Fitting a minibinder to peptidyl-tRNA hydrolase

The surface to be covered on mammalian peptidyl-tRNA hydrolase is made of β-strands and the helices and loops beside them, with a mixture of nonpolar and charged side chains. The binder is an 83-residue minibinder, largely helical, that ends in a long loop. All structures and binding effects described here are computed estimates, and experiments would be needed to confirm them.

Target sequence: MASSGAELQILVQYLVLRKDLSKAPFSWPAGALVAQACHAATAALHLHRDHPHTAAYLRELGRMRKVVLEAPDETTLKELAETLQQKNIDHMLWLEQPENIATCIALRPYPKEEFLLQKALSQETSSGMLS

Starting binder sequence: SEERARLRAEYYRRAEEILARYRARKAAARRYYRRLGADDAEVRRAFRREVGELLAEAIDELLDLADEYGIGFVGMDDYDPTL

The two are predicted to dock like this:
Amino acid sequence: MASSGAELQILVQYLVLRKDLSKAPFSWPAGALVAQACHAATAALHLHRDHPHTAAYLRELGRMRKVVLEAPDETTLKELAETLQQKNIDHMLWLEQPENIATCIALRPYPKEEFLLQKALSQETSSGMLS
Amino acid sequence: SEERARLRAEYYRRAEEILARYRARKAAARRYYRRLGADDAEVRRAFRREVGELLAEAIDELLDLADEYGIGFVGMDDYDPTL
């Protein structure tokens, strides 16, 4: 039951991956970094599989769009995850084992017009809680 | 094919122009807000807000460019909103 509205939307899955994992002291190989993004993206799609945007995104596999950003460290990544949670933006923060460290955030698919990262960085708009 | 490889290379050249502009504007904004006082929470919030606006603009341009070339991936190399 796809509506005409679904064919007019560009749906994007945002990912934020830690850049520092490739550098000392971690020195993870490229394949490990790719796996982190795959873990997060897959988990976000599975967790939100019943959301209409996720279903529409997966209906046309050849048209999937991802935006991949790089965060400098775990602290920046965790702060972003907290902000996304406070703003009720659906995401997955991937915690890699056995180290139990955060490596990547993936959102579920959203329309590109929602400007989610701009919204995340505009924290002062919540009900005066942050003055 | 050879033509598709040329188009993909052209895409990355144009994408780099968009990214370079984003990086320059972010750096200029960072310099400006640091002069106002990086210890001031309101200054830090204003910088984060401007980074969000710069990111939204760059991402929108990159997505439009990717769509023009039929590429399903958009990479950016810098999410760091710290002043």

Each design makes one replacement in the incumbent, the best binder found so far. At the outset this is the starting sequence, which cannot be placed on the target with confidence.

The first design, D77K, reverses a charge in the binder's terminal loop and leaves predicted affinity about the same. Neither the aspartate nor the lysine version has a dependable position on the target, so there are no contacts to compare. The starting sequence remains the incumbent.

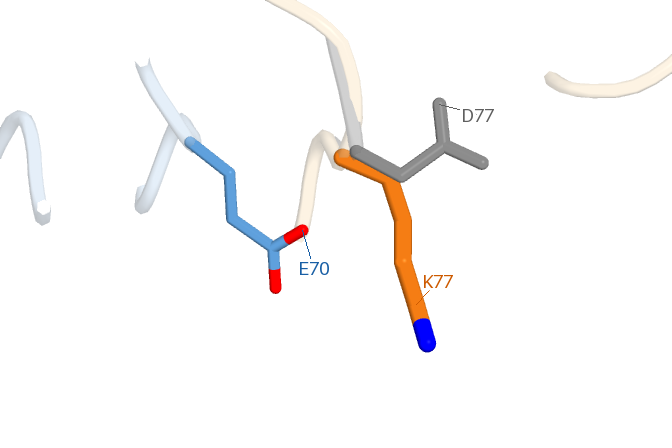
D77K near target Glu70, with the old side chain in gray, the new one in orange and the target in blue. These views use one predicted model apiece and draw its polar contacts as dashes; only those that persist from model to model count as bonds in the text.

Predicted affinity also holds steady with M76V, one position earlier in the loop. Exchanging flexible methionine for short, branched valine leaves the binding mode unresolved, and the binder keeps Met76.

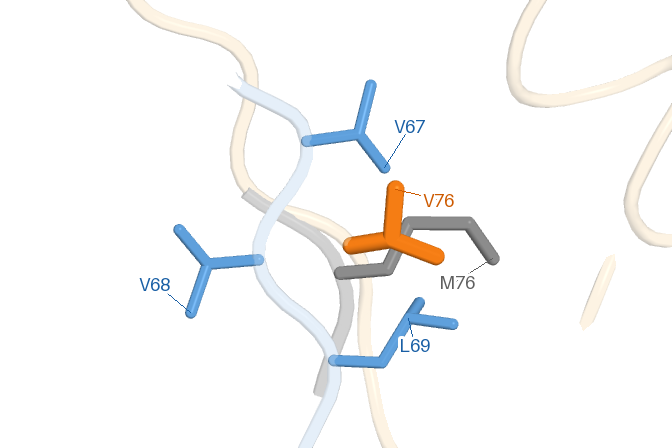
M76V beside target Val67, Val68 and Leu69.

In the binder's second helix, R49E makes no appreciable difference to predicted affinity. The placement is as uncertain with a negative charge here as with a positive one, and the replacement is dropped.

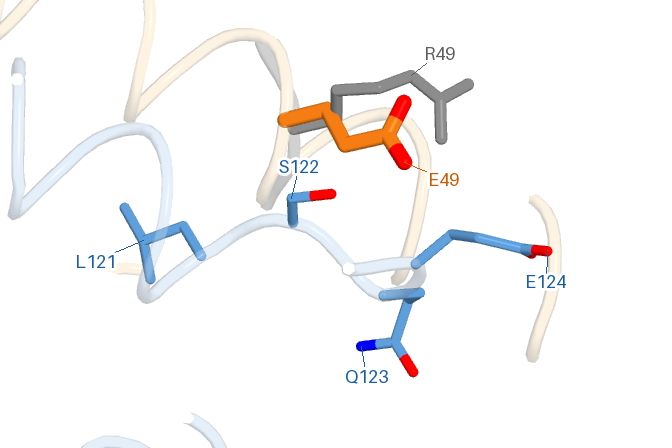
R49E with target Leu121, Ser122, Gln123 and Glu124.

Y79F removes the hydroxyl from a loop tyrosine, and predicted affinity is essentially unchanged. Because the binder still has no settled position, the result says little about what this side chain needs. Binder Tyr79 stays.

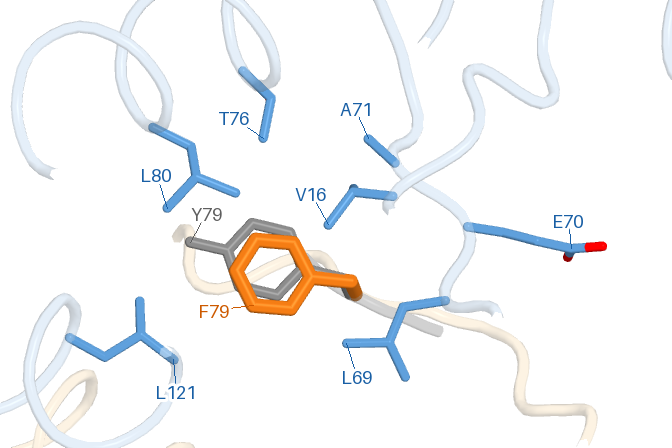
Y79F among target Leu69, Thr76, Leu80 and Leu121.

With D77V, predicted affinity increases greatly. The previously unplaced binder now docks in a defined way: the backbone of its Val77 forms hydrogen bonds with the backbones of target Val68 and Glu70, and the side chain rests against target Leu69. The loop thus runs along a target strand much as another strand would. Valine favors an extended backbone and offers a nonpolar surface to leucine, which probably explains the gain. Since lysine did not help here, removing the negative charge is evidently not enough. This design becomes the incumbent.

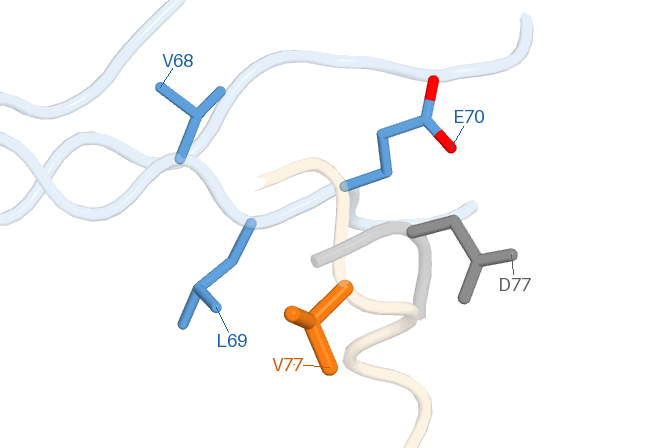
D77V alongside target Val68, Leu69 and Glu70.

F73P, earlier in the same loop, brings a large decrease in predicted affinity. Binder Phe73 only grazes target Lys66, while the proline lies against target Arg65. The neighbors suffer, however: backbone hydrogen bonds disappear between binder Gly72 and target Lys66, and between binder Val74 and target Val68. Proline's ring restricts the backbone and may pull the loop out of alignment with the strand, in addition to any cost of losing phenylalanine. The incumbent stands.

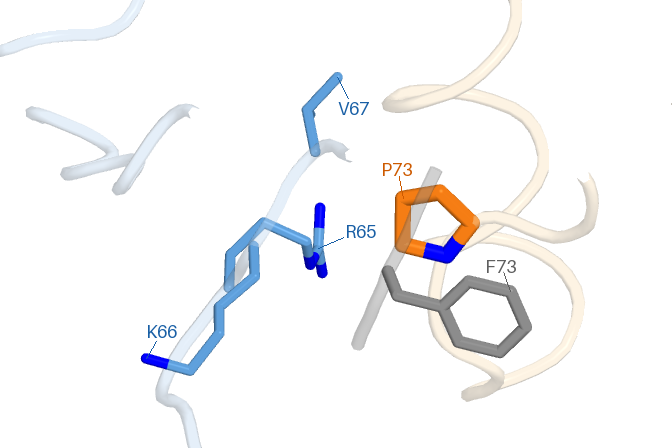
F73P next to target Arg65, Lys66 and Val67.

With Y79T, predicted affinity decreases sharply. In the incumbent, binder Tyr79 nestles among target Leu69, Ala71, Thr76, Leu80 and Leu121, and its backbone hydrogen bonds to that of target Glu70. With threonine, the binder can no longer be positioned reliably. The large ring seems to anchor the loop between the target's strand and helices, a space that threonine is too small to fill. Phenylalanine was tried only before the binder had a defined position, so the value of the hydroxyl remains open. Tyrosine is retained.

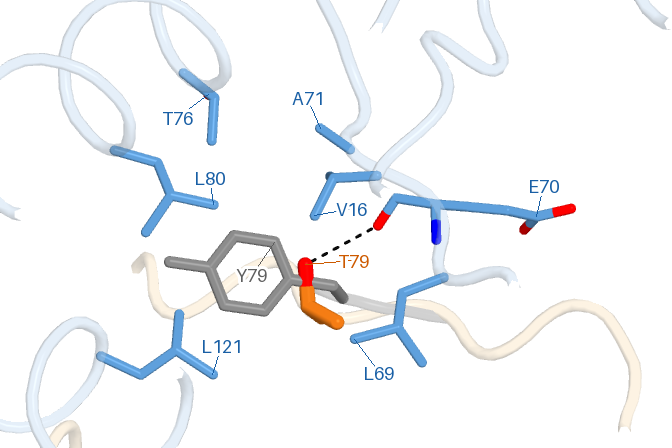
Y79T surrounded by target Leu69, Glu70, Ala71, Thr76, Leu80 and Leu121.

The replacement L63F, in the second helix, causes a steep decrease in predicted affinity. Binder Leu63 fits against target Val12, Val67 and Lys112, and phenylalanine keeps these partners while adding target Arg65. Yet the salt bridge from binder Asp64 to target Lys112 is lost, as are the backbone hydrogen bonds from binder Gly72 to target Lys66 and from binder Val74 to target Val68. The bulkier ring probably wedges the surfaces apart, so that extra local contact costs more than it earns. Leucine stays.

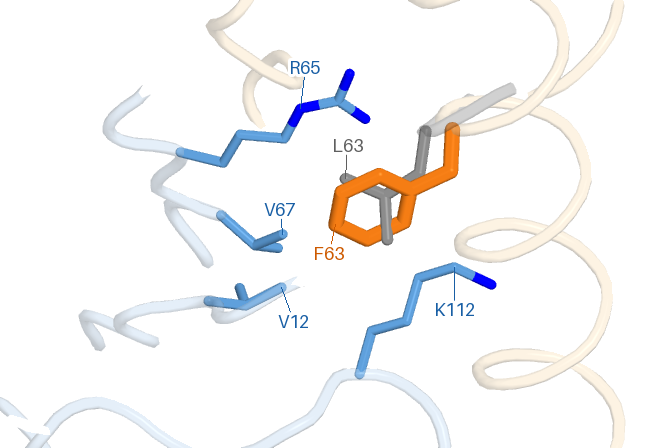
L63F facing target Val12, Arg65, Val67 and Lys112.

A56S, about two turns back along the helix, leaves predicted affinity much as it was. Serine sits against target Phe115 and Gln118 just as alanine does, suggesting that either small side chain fits. With nothing gained, the incumbent keeps Ala56.

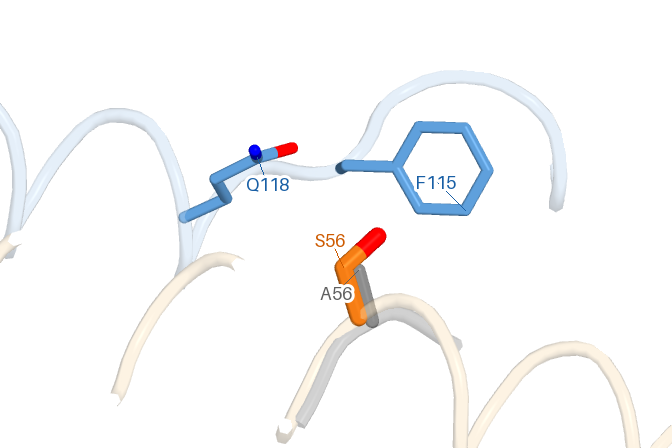
A56S with target Phe115 and Gln118.

When the loop receives D78H, predicted affinity decreases. Both side chains make only glancing contact with target Glu70, and the differences lie elsewhere. Binder Tyr79 loses its packing against target Leu69 and Leu80, binder Leu55 shifts from target Leu117 to Leu121, and binder Pro81 gains contact with target Thr76. Poorer seating of the neighboring tyrosine is a plausible cause, and the histidine is not kept.

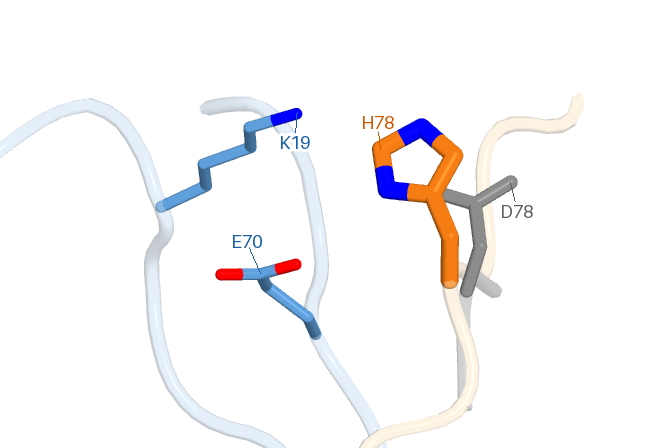
D78H near target Lys19 and Glu70.

F73R puts a positive charge in the loop, and predicted affinity decreases markedly. Arginine, like phenylalanine, merely brushes target Lys66. Binder Pro81 moves from target Leu121 to Thr76, and binder Leu55 parts from target Leu117, but these shifts do not clearly explain so large a loss. Repulsion from target Lys66 may contribute, although the poor result with proline too suggests that phenylalanine itself is useful here. The incumbent is unchanged.

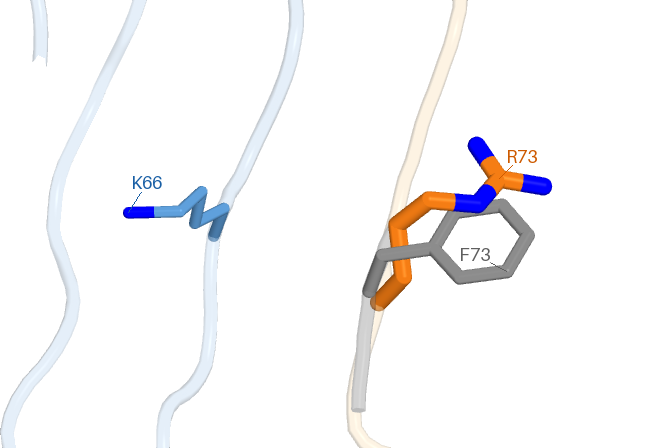
F73R beside target Lys66.

A41P places a proline in the second helix, and predicted affinity increases. Neither residue has any lasting contact with the target, and the only interface change is that binder Leu55 leaves target Leu117, so the contacts do not account for the gain. The sequence suggests that this position lies near the start of the helix, where proline is well tolerated and might steady the fold. The new incumbent carries D77V and A41P.

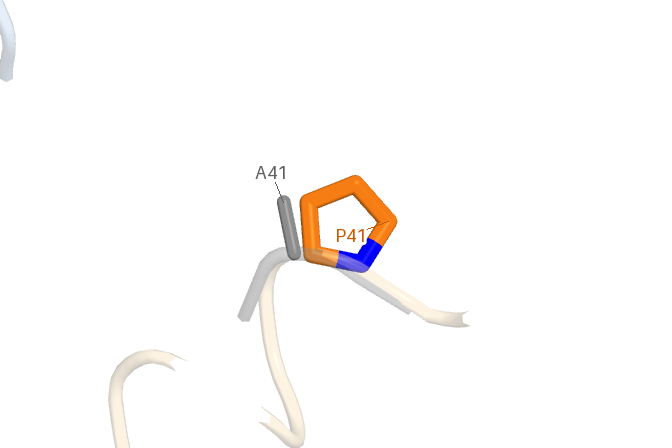
A41P, with no target residue close enough to be drawn.

G52T, also in the second helix, is followed by a decrease in predicted affinity. Binder Gly52 scarcely meets target Gln118 and Leu121, whereas threonine presses on both. In exchange, binder Arg45 loses contact with target Gln123, binder Val51 loses target Leu121, and the salt bridge between binder Asp60 and target Lys112 breaks. Glycine usually destabilizes a helix, but here its lack of a side chain may let the helix settle closely on the target. It is retained.

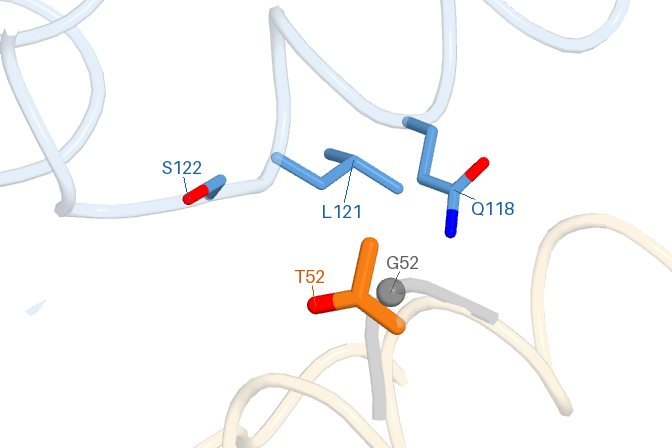
G52T opposite target Gln118, Leu121 and Ser122.

In the binder's first helix, K26L increases predicted affinity. Neither lysine nor leucine engages the target consistently. At the interface, binder Asp78 gains a salt bridge to target Lys19 while also coming close to the like charge of target Glu70. Leucine might improve the binder's own packing, but the contacts show no direct route from this position to the gain. K26L joins D77V and A41P in the incumbent.

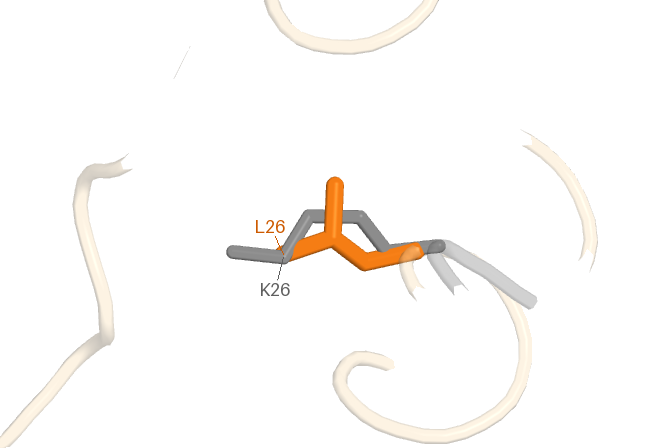
K26L, with no target residue near enough to appear.

V74L lengthens a loop side chain by one carbon, and predicted affinity decreases greatly. Binder Val74 makes backbone hydrogen bonds with target Lys66 and Val68 and leans on target Val67. Leucine keeps the Lys66 bond and the Val67 contact but loses the bond to Val68. Binder Asp60 also separates from target Phe115, and binder Leu63 from target Val67. Compact, β-branched valine seems better suited both to strand pairing and to leaving room for the helix, and it stays.

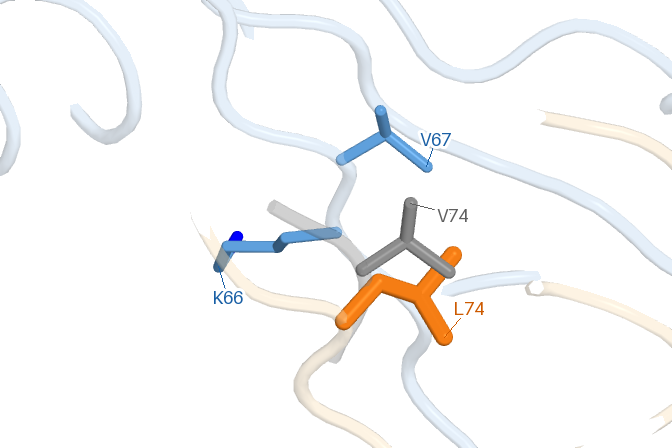
V74L alongside target Lys66 and Val67.

R45K conserves a positive charge in the second helix, and little happens to predicted affinity. The incumbent's Arg45 has no persistent target partner, while lysine reaches target Gln123. Binder Met76 gains contact with target Leu17, and binder Asp60 loses target Phe115. These changes appear to be minor or to cancel, and the replacement is not carried forward.

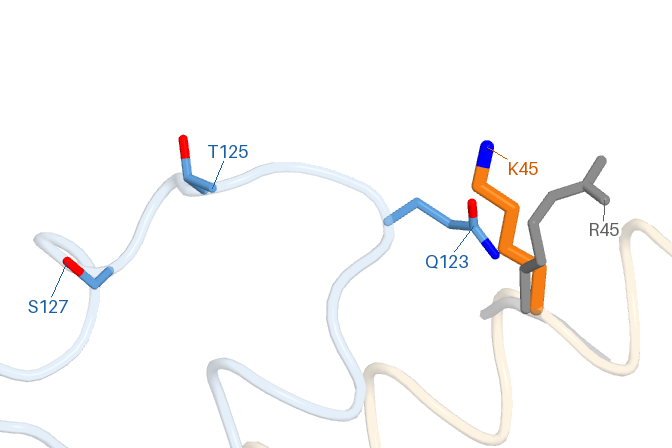
R45K near target Gln123, Thr125 and Ser127.

The same exchange a turn later, R48K, leaves predicted affinity about level. Either side chain lies against target Leu121, presumably through the nonpolar stem that arginine and lysine share. Binder Met76 again picks up target Leu17, without evident benefit, and the incumbent keeps Arg48.

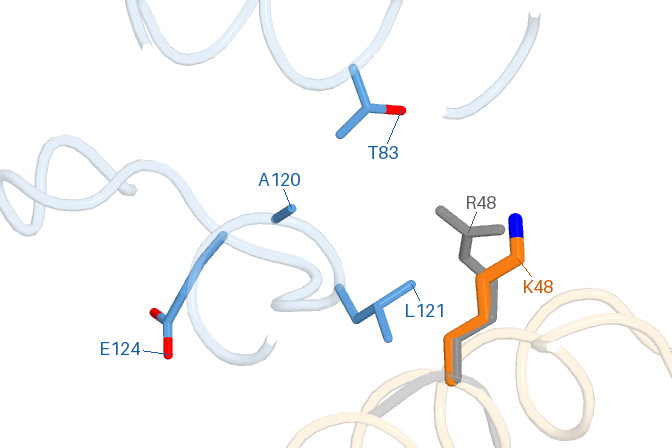
R48K with target Thr83, Ala120, Leu121 and Glu124.

With G52N, predicted affinity decreases steeply. Glycine's faint contact with target Gln118 and Leu121 gives way to an asparagine with no stable target partner. Binder Leu55 gains target Leu69, but binder Arg48 and Val51 both lose target Leu121, and binder Ala56 loses target Phe115. Threonine and asparagine each disturb the surrounding contacts, which supports the inference that this position has little room for a side chain. The glycine stays.

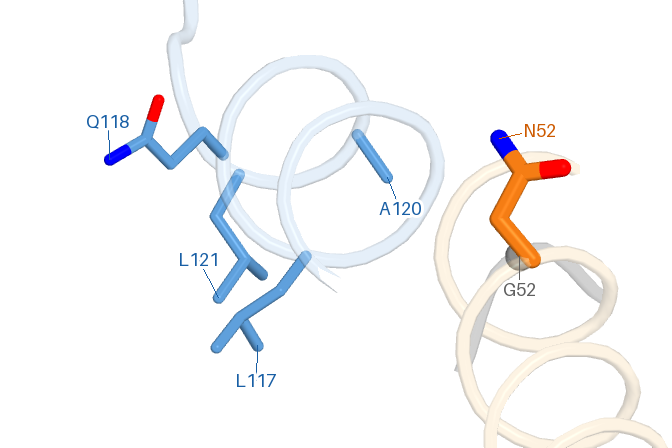
G52N opposite target Leu117, Gln118, Ala120 and Leu121.

I59W brings a tryptophan into the second helix, and predicted affinity decreases by a wide margin. In the incumbent, binder Ile59 is tucked against target Tyr14 and Val67, both on strands. With tryptophan, the binder no longer takes up a well-defined position on the target. Isoleucine appears to match this largely nonpolar patch, whereas the broad indole ring is probably too large to fit between the helix and the strands. The incumbent keeps Ile59.

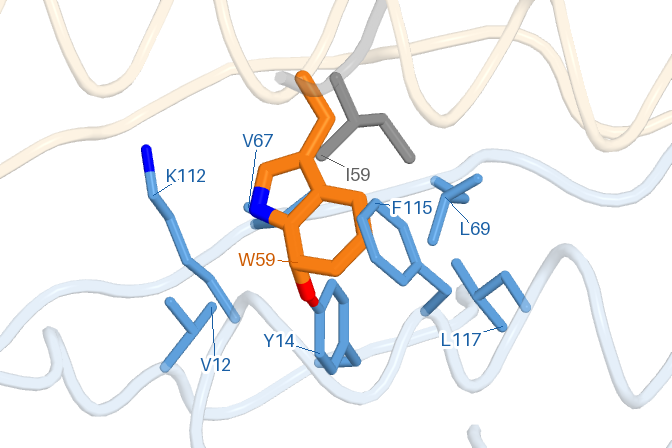
I59W facing target Val12, Tyr14, Val67, Leu69 and Phe115.

The best design overall combines K26L, A41P and D77V. Its predicted affinity is far higher than that of the starting sequence, and its interface is modelled with confidence.

Final binder sequence: SEERARLRAEYYRRAEEILARYRARLAAARRYYRRLGADDPEVRRAFRREVGELLAEAIDELLDLADEYGIGFVGMVDYDPTL

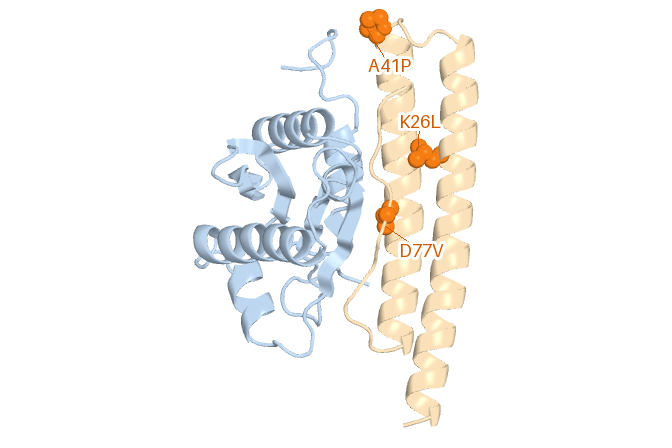
The final complex, with the target in pale blue, the binder in pale orange and the side chains from K26L, A41P and D77V as orange spheres.

Against this target, the predictions favor above all a binder loop that pairs with the strand from target Lys66 to Glu70. Binder Gly72, Val74, Val77 and Tyr79 supply the backbone hydrogen bonds. Positions 74 and 77 do best with compact, β-branched valine, which meets target Val67 and Leu69 respectively. Position 79 appears to need a large ring to reach target Leu69, Thr76, Leu80 and Leu121. Binder Phe73, which rests on target Val68 in the final complex, and binder Asp78, which pairs with target Lys19, are both preferred to the alternatives tried.

The binder's second helix carries the rest of the modelled interface. Aliphatic side chains suit positions 59 and 63 against target Val67, small residues suit positions 52 and 56, and binder Arg48 and Val51 cover target Leu121. Binder Asp64 and Asp67 form salt bridges with target Lys112 and Arg65 respectively, although neither is tested by replacement. Away from the interface, binder Leu26 and Pro41 are favored for reasons the contacts leave open. The predictions argue against a charge at binder position 77, proline or arginine at 73, a small side chain at 79, and added bulk at 52, 59, 63 or 74.